The target was a C-C motif chemokine 17-like protein from Unidentata.

Target sequence: MASLKTTLLMALILAVFYQQIEATCVTCPKECCFDVKKGLPIPRRNLDFYYKTSSECHLKAVVLVNKKGIPICANPQMSWVKKAMTVLPHKMNSS

Starting nanobody, numbered sequentially along the chain: QVQLQESGGGLVQPGGSLRLSCAASGSFLFIIREGWYRQAPGKQREQVATISSSGFTDYADSVKGRFTISRDNAKNTVYLQMNSLKPEDTAVYYCNALYVTRSGRRYNSWGQGTQVTVSS

Here is the predicted structure of the unmutated complex.
Amino acid sequence: MASLKTTLLMALILAVFYQQIEATCVTCPKECCFDVKKGLPIPRRNLDFYYKTSSECHLKAVVLVNKKGIPICANPQMSWVKKAMTVLPHKMNSS
Amino acid sequence: QVQLQESGGGLVQPGGSLRLSCAASGSFLFIIREGWYRQAPGKQREQVATISSSGFTDYADSVKGRFTISRDNAKNTVYLQMNSLKPEDTAVYYCNALYVTRSGRRYNSWGQGTQVTVSS
Repeated sequence: MASLKTTLLMALILAVFYQQIEATCVTCPKECCFDVKKGLPIPRRNLDFYYKTSSECHLKAVVLVNKKGIPICANPQMSWVKKAMTVLPHKMNSS
Repeated sequence: QVQLQESGGGLVQPGGSLRLSCAASGSFLFIIREGWYRQAPGKQREQVATISSSGFTDYADSVKGRFTISRDNAKNTVYLQMNSLKPEDTAVYYCNALYVTRSGRRYNSWGQGTQVTVSS
């Protein structure tokens, strides 16, 4: 019979493995988002523009670029992100 | 893809000045950020100066007040004006650009590097 420690270790290993699979896209382009910003909204005055990730990317995120030129992956379903997208330039559509 | 070409490196005495240029060519939709990095022998590559598409500049503490980054958007060229050069500024200087293609893919491109040597 498997020991309680062996059973718990296998369950932990499987849980960690599932988390890695969900966070990783084996065939995704290298420049895709793999997670989105958590925590408080970014003030719009600190943001410059946004663009959408490639359609080949598994995670359908938007990239908010701040005034310092730092790209930030964001969940387009969050209300503060939707609001930002209504007022910021969309580089892909403005060209 | 974007190709970066540095120029302007060379040998200079302490206290002297050089101006590095980085010309960008190739296909991109827009540039997010550009910058200059340097690597001295036996050391890791370090950021020297960056400029964002909004014009925000950031400098390493060791070069503040001596170096100035600027961009000519018409020429797709970024400059690094280096004044009051010191022997510790001796390094290979690399240009870097973070850009996005029409497909929405984000890339970093690096130049080949230009040698700056400051010695008496």

Nothing was measured in a lab: every structure and outcome here was a computer prediction.

Round 1 swapped Ser52→Asp and Ser53→Thr into the starting nanobody, and predicted binding fell sharply. In CDR2, Ser52 had hydrogen-bonded to the backbone of target Lys67 and rested against Lys68, while Ser53 had hydrogen-bonded to target Asp48. The variant had no reliable pose, and neither edit could be blamed alone. The starting design remained the current lead.

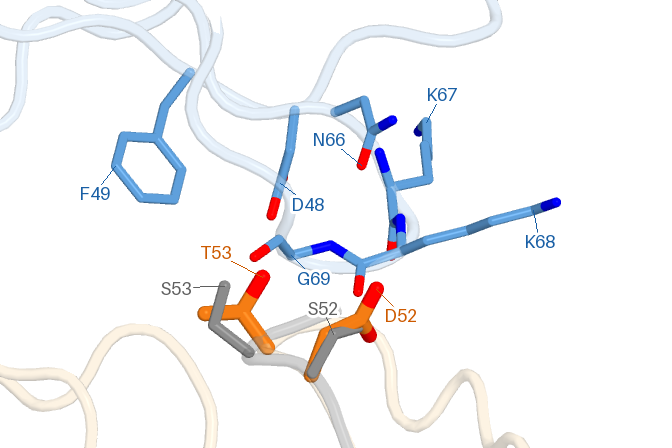
Ser52→Asp and Ser53→Thr overlaid on the earlier pose near target Asp48, Lys67 and Lys68, with old side chains gray, new ones orange and target residues blue. These views use one predicted model apiece and draw its polar contacts as dashes; the discussion ignores those that don't recur across predictions.

In round 2, Phe30→His with Arg33→His was flagged for a large predicted affinity loss. In CDR1, Phe30 had nestled against target Phe49, Tyr51 and Lys91, and Arg33 had hydrogen-bonded to the backbone of target Gly69. Histidine is more polar than phenylalanine and shorter than arginine, so either edit might have hurt, but no dependable pose emerged to show how.

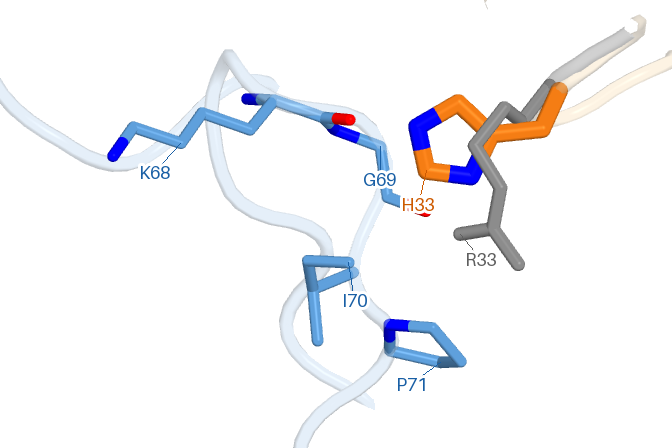
Arg33→His overlaid on the earlier pose beside target Gly69 and Pro71.

For Ser53→Arg in round 3, the computed outcome against the current lead was a loss. The serine's hydrogen bond to target Asp48 became a salt bridge, and the arginine also touched Phe49. However, its positive charge lay near target Lys91, and that repulsion or the added bulk may have outweighed the new attraction.

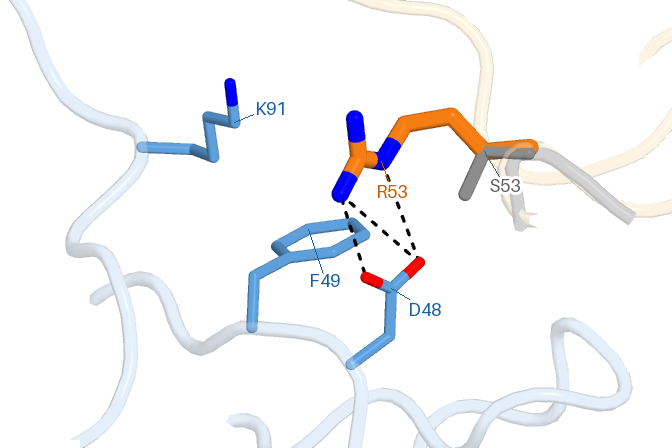
Ser53→Arg with target Asp48, Phe49 and Lys91.

According to the model, round 4's Ser52→Met and Arg106→Gly probably impaired recognition severely. Arg106, in CDR3, had lain against target Glu31 and Pro71 and hydrogen-bonded to Tyr51. Glycine removed that side chain, while methionine put bulk in place of the hydroxyl that had bonded to target Lys67. The model could not place the variant with confidence.

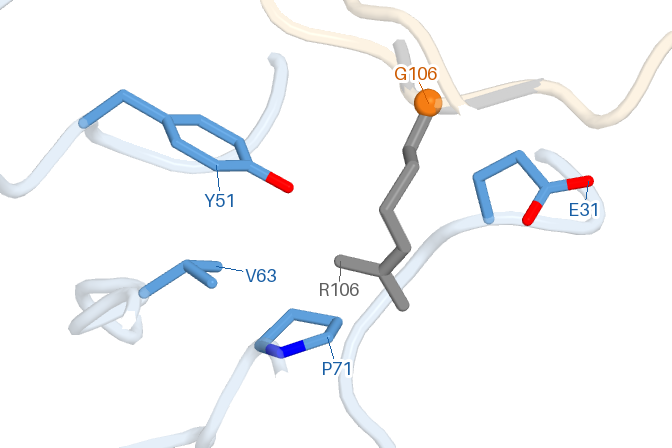
Arg106→Gly overlaid on the earlier pose near target Glu31, Tyr51 and Pro71.

Round 5 put Phe56→Pro and Arg106→Lys into the current lead, and modelled binding dropped steeply, with no trustworthy pose. Phe56, in CDR2, had leaned on target Lys68. Proline removed that aromatic surface and restricted the backbone. Lysine preserved the charge at binder position 106, so retaining that charge was not enough to protect this pair.

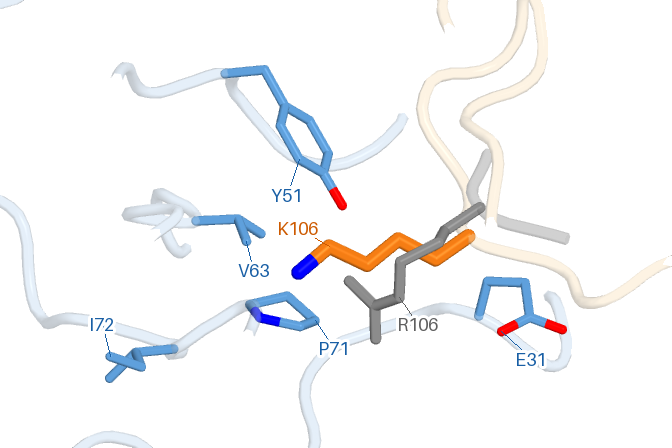
Arg106→Lys overlaid on the earlier pose near target Glu31, Tyr51 and Pro71.

In round 6, Ser52→Tyr with Gly104→Asp drew a flag for a major predicted affinity loss. Gly104, in CDR3, had only grazed target residues Tyr51 through Ser54 and Met92. Both edits enlarged small residues close to the target, so crowding was plausible, though there was no credible pose to check.

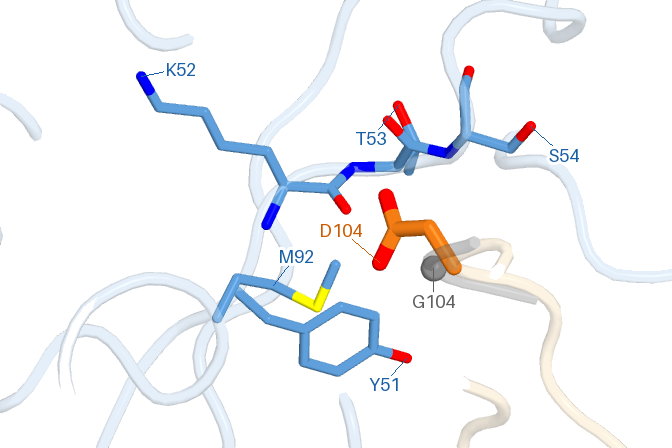
Gly104→Asp overlaid on the earlier pose near target Tyr51, Ser54 and Met92.

The predicted result of round 7, Arg33→Gly with Phe56→Met, was a large loss relative to the current lead. Glycine had no side chain to reach the backbone of target Gly69, and methionine replaced the flat ring beside target Lys68 with a flexible chain. The complex was too uncertain to reveal new contacts.

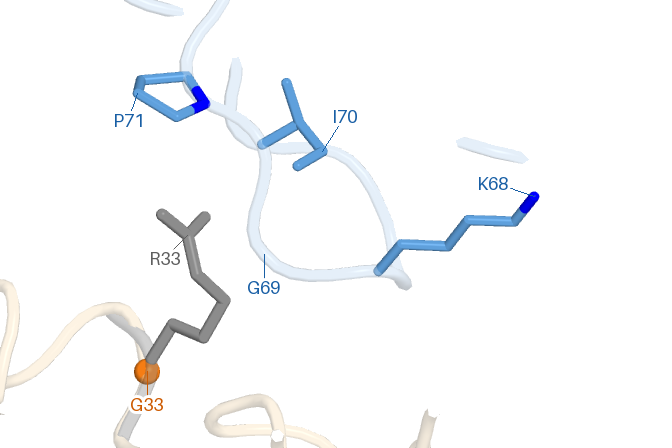
Arg33→Gly overlaid on the earlier pose beside target Lys68 and Gly69.

In the model, round 8's Phe56→Tyr probably left recognition intact. Tyrosine lay against target Lys68 just as phenylalanine had. Aromatic rings sit well along the hydrocarbon part of a lysine, and the extra hydroxyl apparently added little. The current lead kept Phe56.

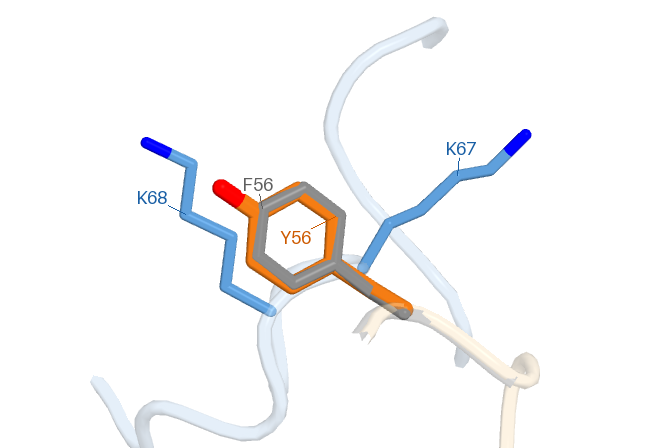
Phe56→Tyr with target Lys67 and Lys68.

Introduced alone in round 9, Arg33→Phe greatly weakened predicted binding and left no convincing pose. A phenyl ring cannot donate arginine's hydrogen bond to the backbone of target Gly69. Together with the histidine and glycine variants, this suggested that the position needed a long hydrogen-bond donor.

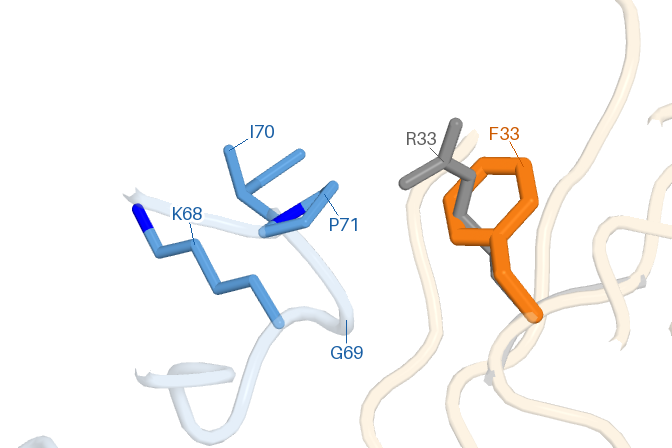
Arg33→Phe overlaid on the earlier pose beside target Gly69 and Pro71.

Round 10's Arg106→Leu was flagged for a predicted affinity gain. Leucine gave up the hydrogen bond to target Tyr51 but stayed against Glu31 and Pro71, and binder Gly104 gained a backbone-to-backbone hydrogen bond with target Ser54. A compact nonpolar side chain may have suited the proline ring and let CDR3 settle closer, offering more contact than glycine without lysine's charge. This variant became the current lead.

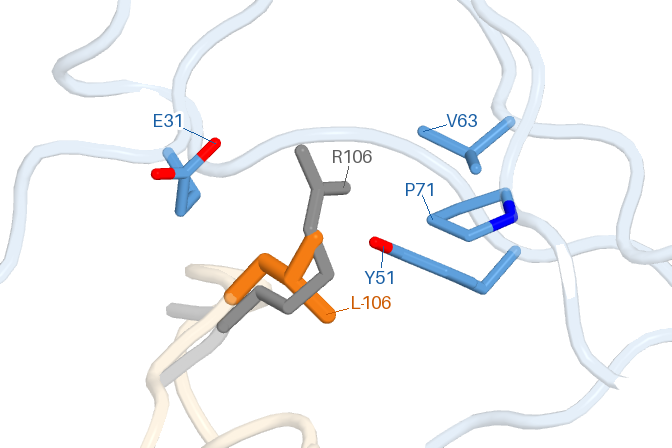
Arg106→Leu with target Glu31, Tyr51 and Pro71.

Compared with that lead, Leu98→Ser in round 11 came out as a computed loss. Leu98, in CDR3, had covered target Pro71, whereas serine made no lasting contact. Binder Ile32 moved from target Val65 and Gly69 to Phe49 and Pro71, and binder Arg33 lost its bond to Gly69. The leucine therefore seemed to help hold CDR1 in position as well.

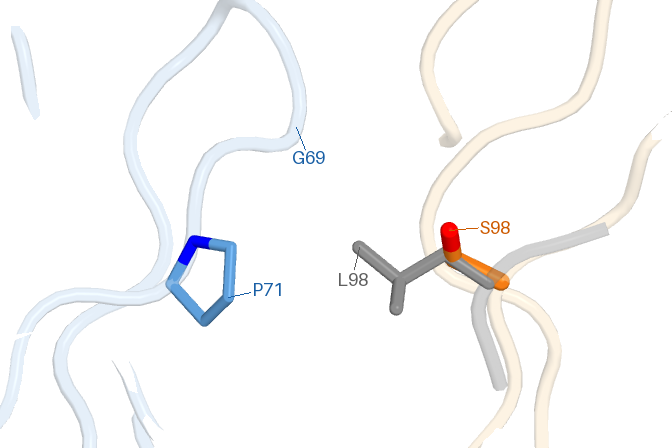
Leu98→Ser with target Gly69 and Pro71.

Round 12 combined Ser53→Tyr and Leu98→Trp, which the model expected to damage recognition badly. Tyr53 traded the bond to target Asp48 for contact with Phe49 and Lys91, including a hydrogen bond to the lysine, and binder Ser54 took over Asp48. Trp98 touched target Cys28 instead of Pro71, and binder Ile32 again left Val65 and Gly69. The larger rings found partners, but apparently disturbed the surrounding fit.

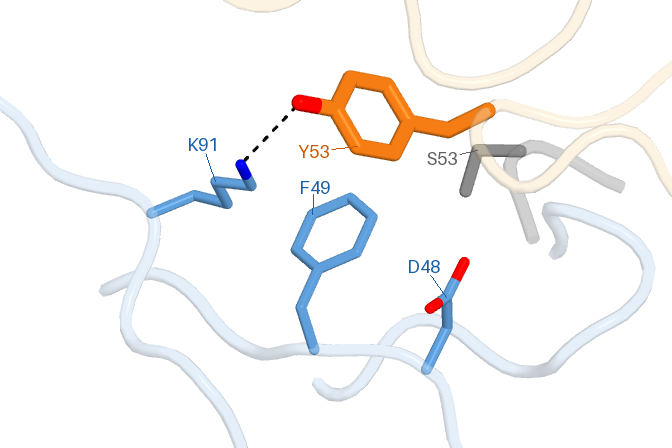
Ser53→Tyr with target Asp48, Phe49 and Lys91.

Round 13 swapped Leu29→Ala and Ser103→Asp into the current lead, and predicted binding improved. In CDR1, Leu29 had by then been resting on target Asn93, while alanine only brushed Met92. In CDR3, Ser103 had hydrogen-bonded to target Ser54 through the backbone. Asp103 kept that link and added side-chain and backbone-to-backbone bonds, despite the like charge of nearby target Glu56. Binder Arg102 also gained a backbone bond with target Ser94. These bonds plausibly explained the gain, although neither edit was tested alone. Both were carried into the current lead.

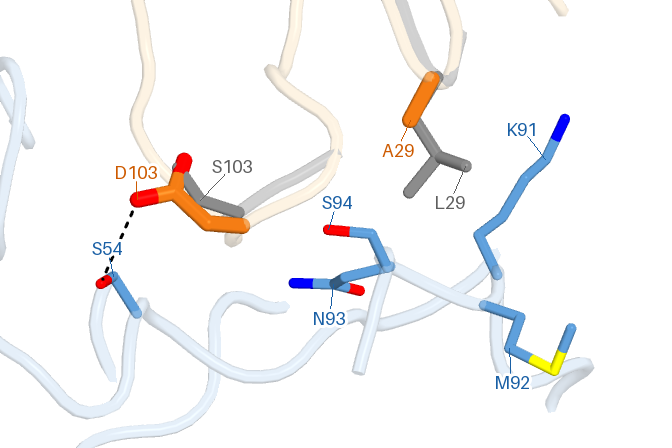
Ser103→Asp and Leu29→Ala with target Ser54, Met92 and Asn93.

In round 14, Ser53→Trp with Leu106→Phe was flagged for a steep predicted affinity loss. Trp53 pressed against target Asp48, Phe49 and Lys91 without the serine's hydrogen bond. Phe106 retained contact with target Pro71 and a backbone bond to Glu31, but lost the contact leucine now made with Pro29. Binder Ser52, Ser54 and Leu98 also lost contacts with target Lys68, Lys67 and Pro71, respectively, suggesting that one or both rings were too bulky.

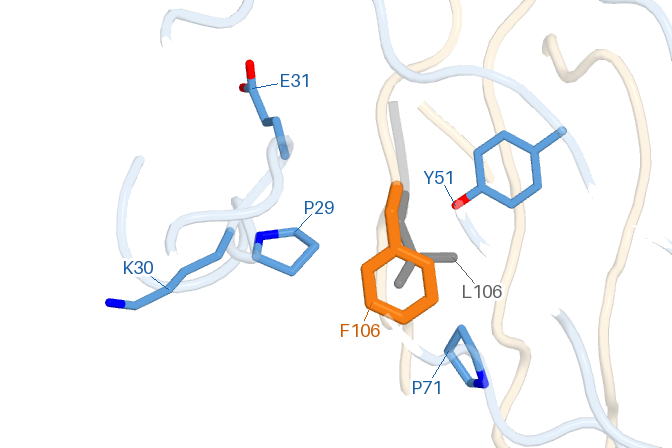
Leu106→Phe with target Pro29, Glu31 and Pro71.

For round 15, Phe30→Tyr with Arg102→Ser, the modelled outcome against the current lead was a large loss. Tyr30 kept target Phe49 and Lys91 but exchanged Tyr51 for Met92. Ser102 lacked the backbone bond to target Ser94, and binder Gly104 lost its bond to target Ser54. CDR1 and CDR3 both lost contacts, so the cause could have been either edit.

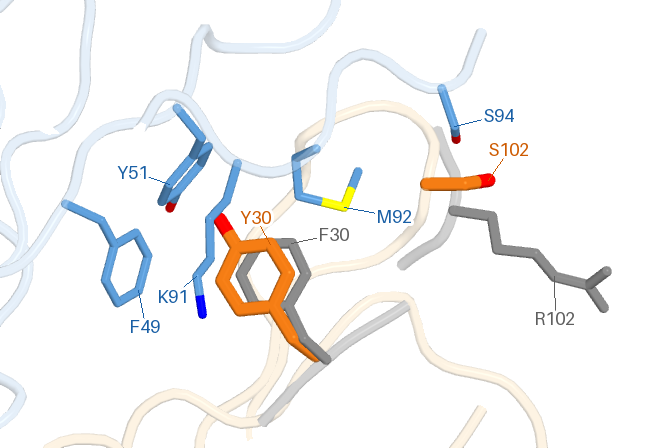
Phe30→Tyr and Arg102→Ser near target Phe49, Tyr51 and Ser94, with the old binder overlaid on the new pose.

By the model's estimate, round 16's Ser52→Ala and Asp58→Glu probably left recognition unchanged. Ala52 still touched target Lys68 without bonding to Lys67, and binder Ser53 lost its bond to target Asp48. Neither acid at binder position 58 engaged the target consistently. Since aspartate, methionine and tyrosine at position 52 had all accompanied large losses, small size seemed more important there than the hydroxyl. Neither edit was kept.

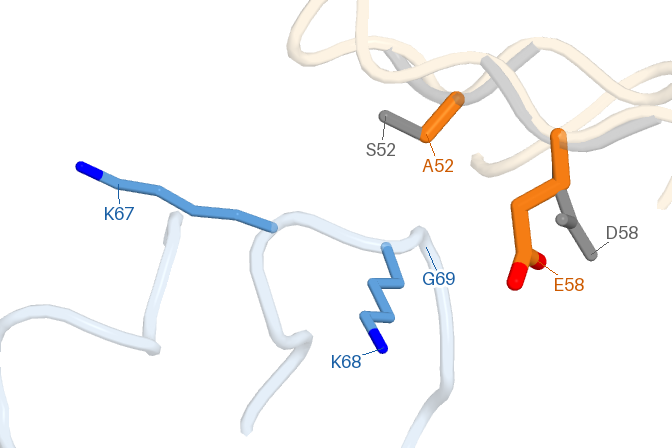
Ser52→Ala and Asp58→Glu near target Lys67 and Lys68, with the old binder overlaid on the new pose.

Placed in the current lead in round 17, Phe30→Asn reduced predicted binding. Asparagine still touched target Phe49 and Lys91 but lost Tyr51, and the pose shifted. Binder Ala29 and Leu106 gained contacts, while Arg102 lost its bond to target Ser94 and Asp103 lost one to target Ser54. With histidine and tyrosine also appearing in losing variants, this aromatic patch seemed to prefer a wholly nonpolar ring.

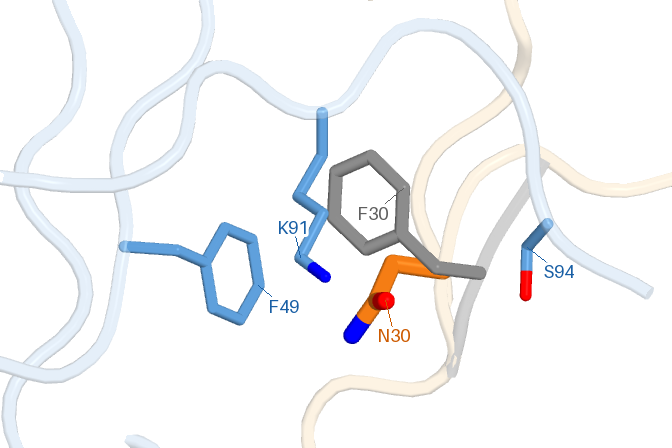
Phe30→Asn near target Phe49, Lys91 and Ser94, with the old binder overlaid on the new pose.

The best design overall came from round 13 and carried Leu29→Ala, Ser103→Asp and Arg106→Leu. It was predicted to bind far better than the start, with moderate confidence in its interface.

Final sequence: QVQLQESGGGLVQPGGSLRLSCAASGSFAFIIREGWYRQAPGKQREQVATISSSGFTDYADSVKGRFTISRDNAKNTVYLQMNSLKPEDTAVYYCNALYVTRDGRLYNSWGQGTQVTVSS

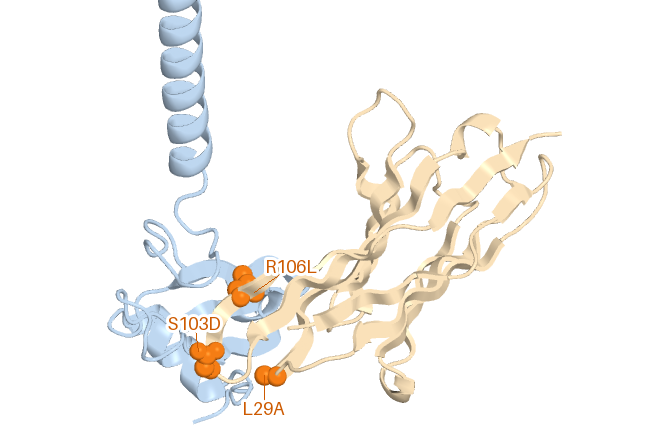
The whole final complex, with the target pale blue, the binder pale orange and side chains that differed from the start as orange spheres.

The predictions favored nonpolar side chains of the right size on the target's hydrophobic surfaces: Phe30 against Phe49 and Tyr51, Ile32 against Val65, and Leu98 and Leu106 against Pro71. They favored Arg33 for reaching the backbone of target Gly69. In CDR2, small residues at positions 52 and 53 and an aromatic ring at 56 suited the region around target Asp48, Lys67 and Lys68. In the best design's CDR3, Asp103 and Gly104 hydrogen-bonded to target Ser54 and the Arg102 backbone to Ser94, while Arg105, never varied, formed salt bridges with target Glu31 and Glu56.

The predictions argued against replacing Arg33, making binder positions 30 or 98 polar, or putting arginine at 53 beside target Lys91. With less certainty, because the edits came in pairs, they also disfavored bulky rings at binder positions 52, 53, 98 and 106, and aspartate in place of Gly104.